Interviewer: The target is a bacterial EVE domain-containing protein, and the site spans a helix, neighbouring strands and loops. The binder is a nanobody.

Target: MKTWLKLVGSQKAPLTEAPWHGSYTEERIGFRKASRPSIQAGDHLFLYAPGGSRRIFALAEALGHPEIDPNYNQNEHGSCRWQLSVRYIMNLPVASGILIDDILCGERDLTLSVRQASHVALLAGESRLAYSKLQEKCSA

Starting nanobody: QVQLQESGGGLVQAGGSLRLSCAASGSIPDNFIMTWYRQAPGKQREWVATMKNKDRPVYASSVEGRFTLSRDNAKNTVYLQMNSLKPEDTAVYYCNLVDYLGSYWGQGTQVTVSS

How do they meet?

Designer: The nanobody's CDR1 and CDR3 loops meet the target's helix around Y131, while its framework reaches target R87 and Y24. Numbering is sequential along each chain, not an antibody scheme. All structures, gains, losses and neutral effects here are computed estimates, not measurements. Each variant is compared with its parent, the best design so far.

Interviewer: Is Y to R at nanobody position 100 predicted to improve on the parent?

Designer: No, it is a large step backward, with no reliable pose. This CDR3 tyrosine lies against target R128 and Y131. Arginine probably suffers from losing the ring and bringing positive charge near R128.

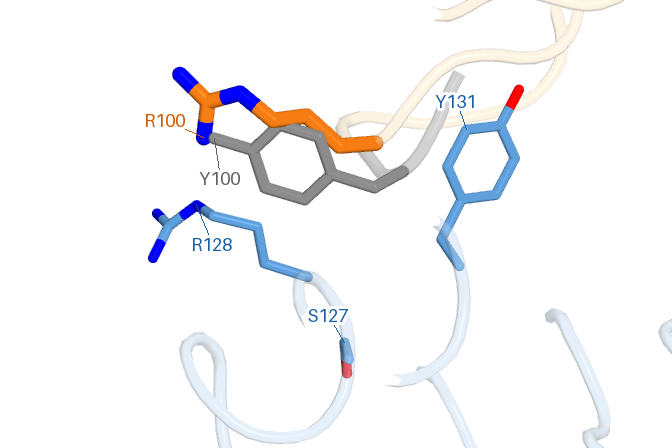
Y to R at position 100, overlaid on the parent's pose, near target R128 and Y131, with the old side chain gray, the new orange and target residues blue. In every panel, a dashed line is a polar contact in that particular model; some don't hold up in repeat predictions, and the text doesn't count them.

Interviewer: Would dropping D to Q at position 99 mean missing a better binder?

Designer: No, predicted binding declines sharply, and the placement becomes uncertain. This CDR3 aspartate only grazes target H44 and Y131, so contacts don't explain it. It may support the loop's shape.

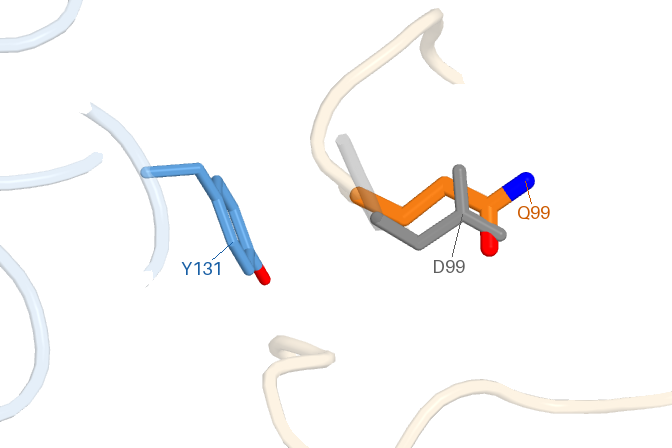
D to Q at position 99, overlaid on the parent's pose, near target Y131.

Interviewer: Would N to D at position 31 bind less well?

Designer: No, it is predicted to bind better. This CDR1 residue keeps its packing on target Y131 and backbone hydrogen bonds with Y131 and Q135, but loses other bonds to S132 and Q135. The gain may be indirect: binder V58 now meets target H21, and binder S103 adds contacts with target H44 and E61. This becomes the parent.

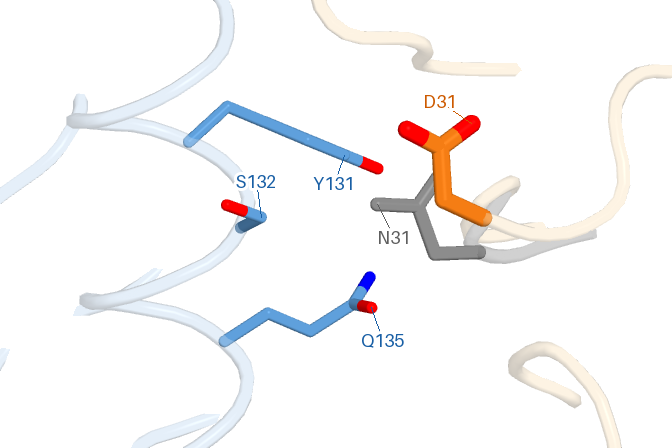
N to D at position 31, near target Y131, S132 and Q135.

Interviewer: Would L to Y at position 101 leave binding unaffected?

Designer: No, predicted binding drops steeply, without a dependable pose. The CDR3 leucine just brushes target M1 and T3, which leaves the cause unclear.

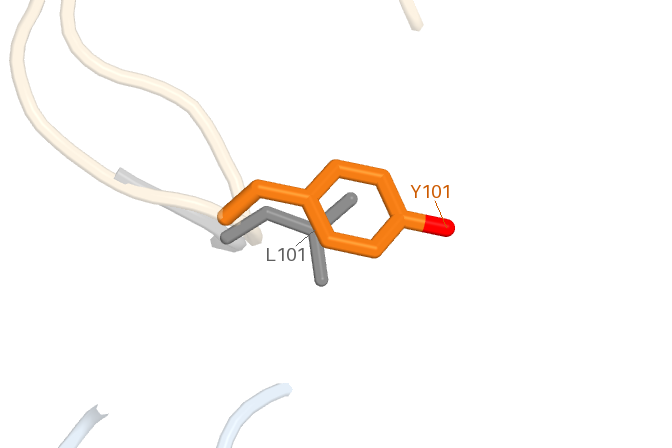
L to Y at position 101, overlaid on the parent's pose, with no target residue close enough to draw.

Interviewer: What happens with Y to W at position 100?

Designer: Predicted binding is roughly unchanged. Tryptophan keeps the packing on target R128 and Y131 and reaches A124, but gives up tyrosine's hydrogen bond to R128, and neighbouring CDR3 contacts lapse. The changes may cancel. The parent stays.

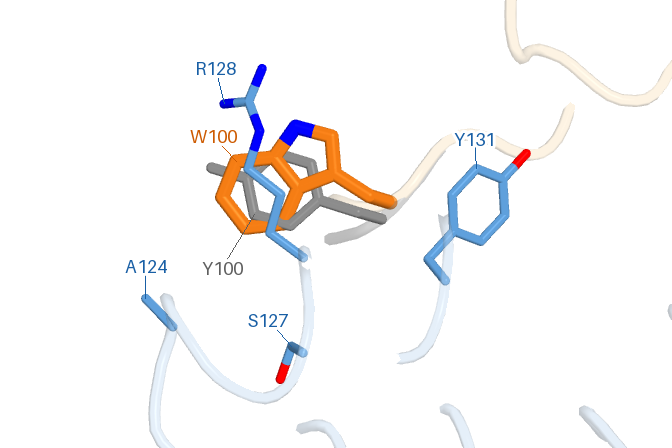
Y to W at position 100, near target A124, R128 and Y131.

Interviewer: Which way does binding move with K to L at position 52, N to L at 53 and Y to W at 100 together?

Designer: Upward, in the prediction. In CDR2, L52 trades lysine's contacts with target W20, Q135 and S139 for packing on C138. L53, where asparagine had no steady partner, rests on target Q135 and makes a backbone hydrogen bond with S139. Binder W100 covers target A124, S127, R128 and Y131. Since tryptophan alone is neutral, the leucines plausibly help by burying the helix end, though neither is isolated. All three carry forward.

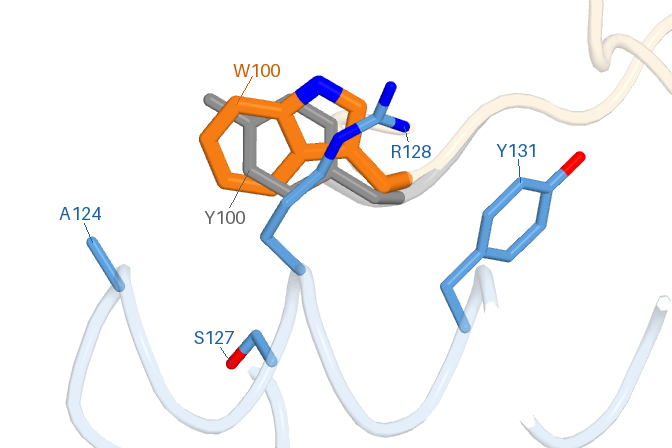
Y to W at position 100, near target A124, S127, R128 and Y131.

Interviewer: Is W to E at position 100 an improvement?

Designer: No, it is predicted to be far worse, with no convincing pose. Glutamate might seem a partner for target R128, but both charges now fare badly here while both aromatics serve. The patch apparently needs a broad ring.

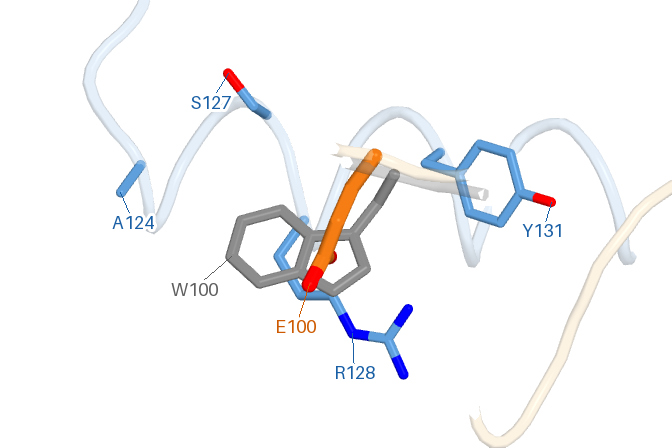
W to E at position 100, overlaid on the parent's pose, near target R128 and Y131.

Interviewer: Would I miss a better binder by skipping L to H at position 53, V to A at 58 and S to G at 103?

Designer: No, modelled binding falls greatly and the pose is unresolved. The substitutions replace the leucine on target Q135, shrink the valine on target W20 and remove the CDR3 hydroxyl bonding to target E61 and R87. Any could be responsible.

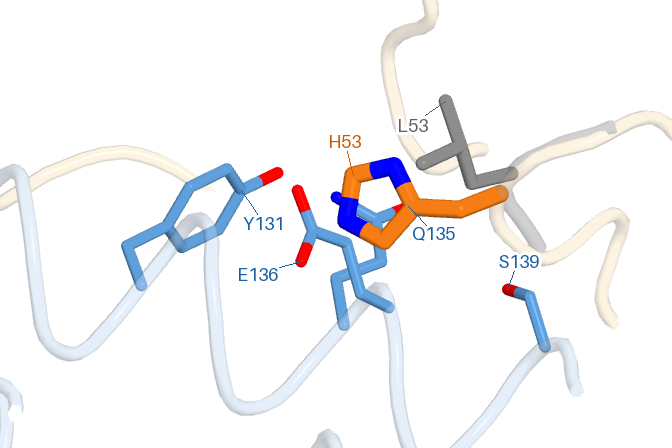
L to H at position 53, overlaid on the parent's pose, near target Q135 and S139.

Interviewer: Would L to E at position 101 with S to A at 103 bind less well?

Designer: Yes, much less well by prediction, with no trustworthy placement. Alanine cannot make serine's side-chain bonds to target E61 and R87. However, position 101 is sensitive on its own, despite only skimming target M1, so the blame is unsettled.

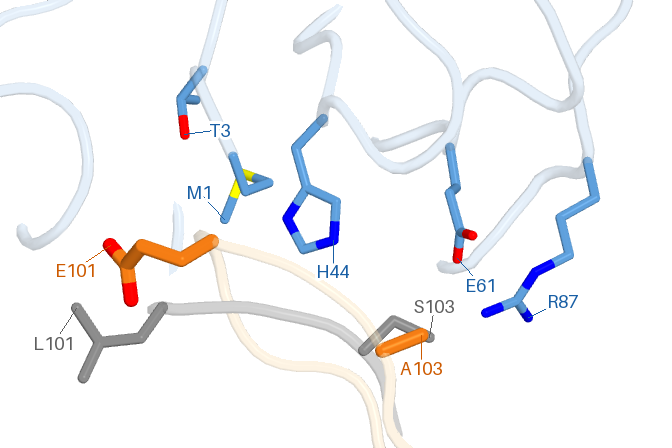
L to E at position 101 and S to A at 103, overlaid on the parent's pose, near target M1, E61 and R87.

Interviewer: Would R to K at position 56 with V to Y at 58 leave binding unaffected?

Designer: No, predicted binding rises. Lysine still packs on target S139 but loses arginine's hydrogen bond to the backbone of C138. Tyrosine takes over that bond and packs on target P19 instead of W20. Its reach and hydroxyl seem suited to bridging the loop and helix end. The pair carries forward.

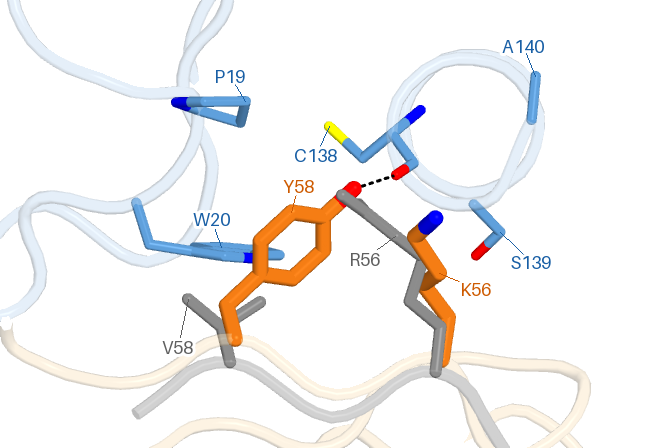
R to K at position 56 and V to Y at 58, near target P19, C138 and S139.

Interviewer: What happens with N to Q at position 96 and D to M at 99?

Designer: Predicted binding weakens. The longer amide at CDR3 position 96 bonds to target E61 instead of R87, and framework Y37 also loses its bond to R87. Methionine stays peripheral, like the aspartate. Disrupting the bonds around R87 is a plausible cause, but position 99 could contribute.

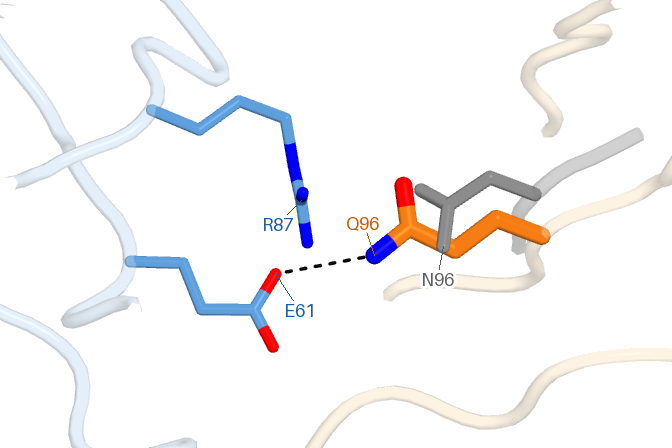
N to Q at position 96, near target E61 and R87.

Interviewer: Which way does binding move with F to Y at position 32?

Designer: Neither way appreciably, in the model. Both rings at this CDR1 position sit at the fringe of target Y131 and Q135, and the hydroxyl gains no target partner. The parent stays.

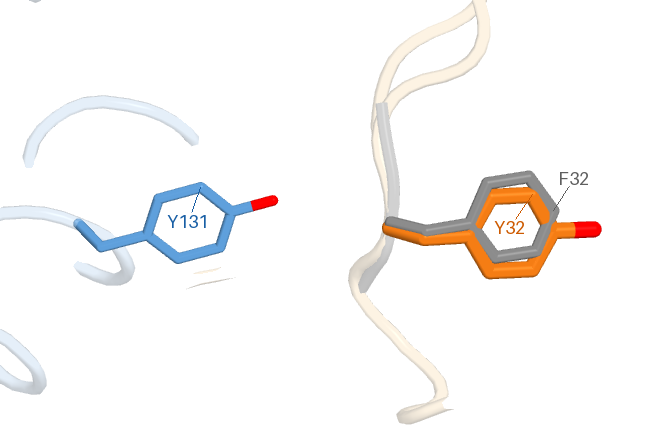
F to Y at position 32, near target Y131.

Interviewer: Do T to I at position 50, L to F at 52 and Y to R at 58 improve on the parent?

Designer: No, they are a predicted step backward. Isoleucine gains only a glancing contact with target I89, and phenylalanine adds packing on M90. Arginine keeps the bond to target C138 but loses P19. Binder L53 and K56 lose contacts with target S139, and binder S103 its bond to E61, suggesting that the reshaped CDR2 sits less well.

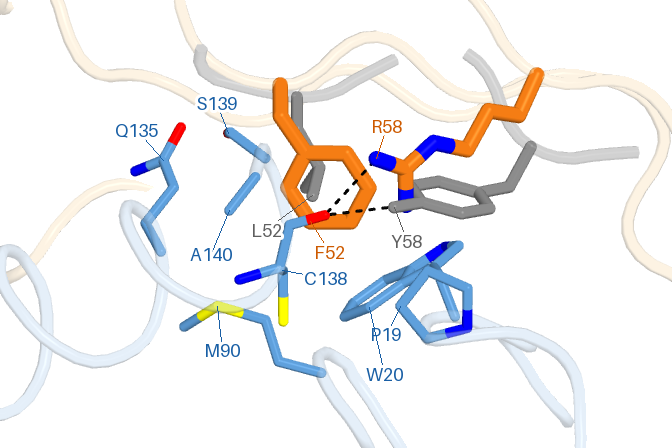
L to F at position 52 and Y to R at 58, near target P19, M90 and C138.

Interviewer: Would dropping K to N at position 56 with V to F at 98 cost me a better binder?

Designer: No, predicted binding declines heavily, leaving the pose in doubt. The lysine rests on target S139, while the CDR3 valine packs on target I89 and makes a backbone hydrogen bond with Y131. Phenylalanine may crowd that spot, though its effect isn't isolated.

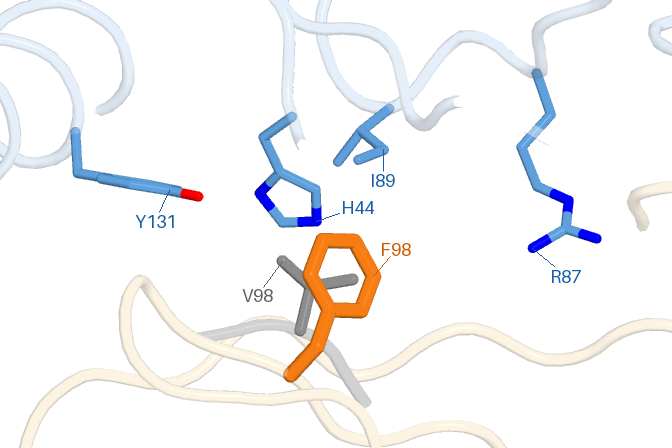
V to F at position 98, near target R87, I89 and Y131.

Interviewer: Would Y to S at position 58, V to F at 98 and G to L at 102 bind less well?

Designer: Yes, far less well as modelled, with no settled pose. Serine is probably too short to bridge target P19 and C138, and phenylalanine may again crowd I89. Leucine also adds bulk where a CDR3 glycine skirts target M1 and H44.

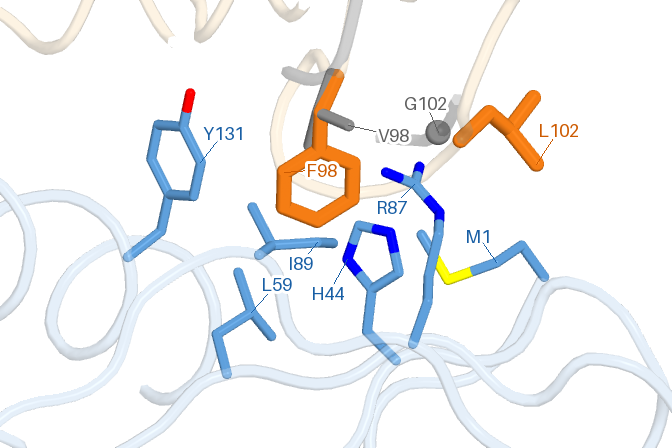
V to F at position 98 and G to L at 102, overlaid on the parent's pose, near target H44, I89 and Y131.

Interviewer: Would T to S at position 50, L to F at 53 and V to S at 98 leave binding unaffected?

Designer: No, predicted binding plunges, and no firm pose emerges. The threonine has no steady target contact, but the leucine covers target Q135 and the valine I89. A poorer fit at either spot could explain it.

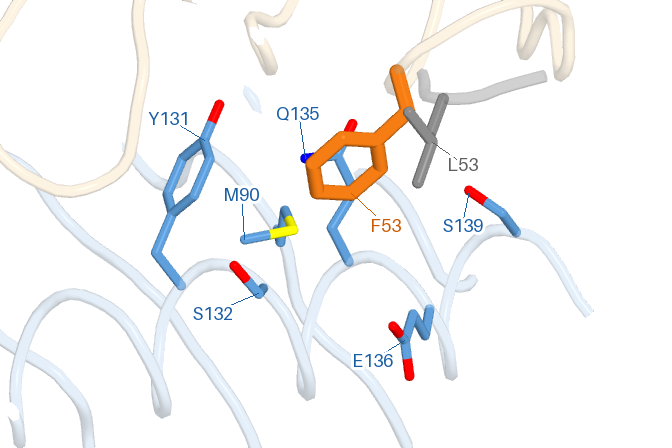
L to F at position 53, overlaid on the parent's pose, near target Q135 and S139.

Interviewer: What happens with D to G at position 99 and G to S at 102?

Designer: Predicted binding gets much weaker, with an uncertain placement. Both original residues scarcely contact the target. Glycine permits unusual backbone angles, so moving it may alter CDR3's shape.

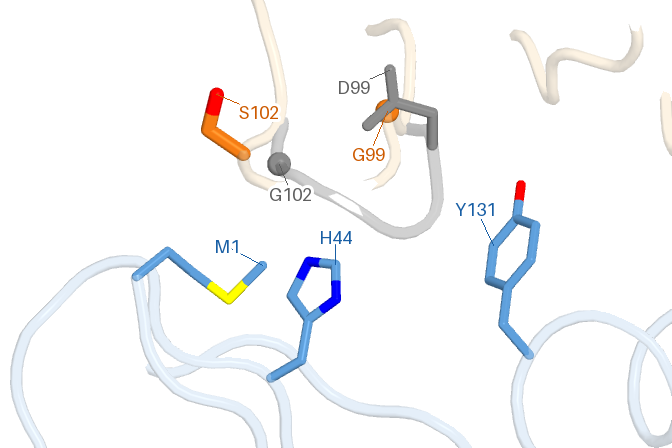
D to G at position 99 and G to S at 102, overlaid on the parent's pose, near target M1, H44 and Y131.

Interviewer: Which way does binding move with F to I at position 32?

Designer: There is no clear predicted change. Isoleucine also only grazes target Y131 and Q135, so a ring seems unnecessary here. The parent stays.

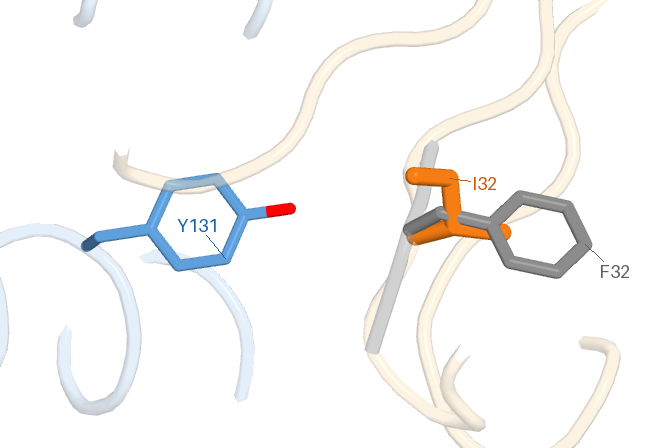
F to I at position 32, near target Y131.

Interviewer: Which design is best overall?

Designer: The one carrying D31, L52, L53, K56, Y58 and W100. It is predicted to bind far better than the start, with a confidently modelled interface.

Final nanobody: QVQLQESGGGLVQAGGSLRLSCAASGSIPDDFIMTWYRQAPGKQREWVATMLLKDKPYYASSVEGRFTLSRDNAKNTVYLQMNSLKPEDTAVYYCNLVDWLGSYWGQGTQVTVSS

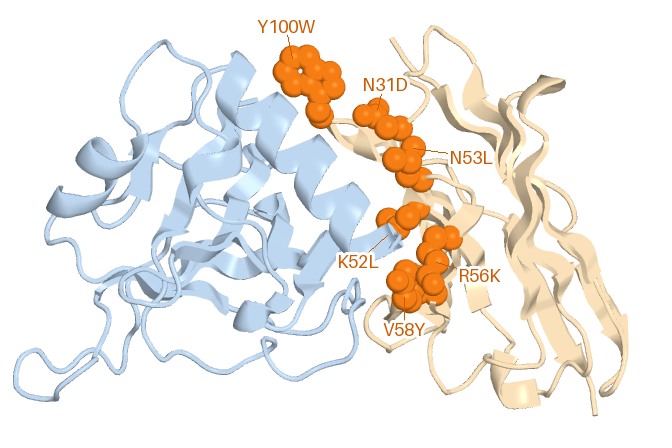
The final complex, target pale blue and nanobody pale orange, with side chains that differ from the start as orange spheres.

Interviewer: What does this target want from a binder?

Designer: The predictions favor covering its helix: an aromatic at binder position 100 against R128 and Y131, aspartate at 31 beside Y131, and leucines at 52 and 53 around Q135 and C138. They favor tyrosine at 58, alongside lysine at 56, linking target P19 to the helix end. On the strands, binder I33 and V98 supply compact hydrophobic packing on I89, while binder Y37, N96 and S103 hydrogen-bond to R87, though these roles rest on contacts and combined substitutions.

Binder position 32 tolerates change. The predictions discourage charge at 100, replacing V98, disturbing the bonds to target R87, and altering binder D99, L101 or G102, however little they contact the target.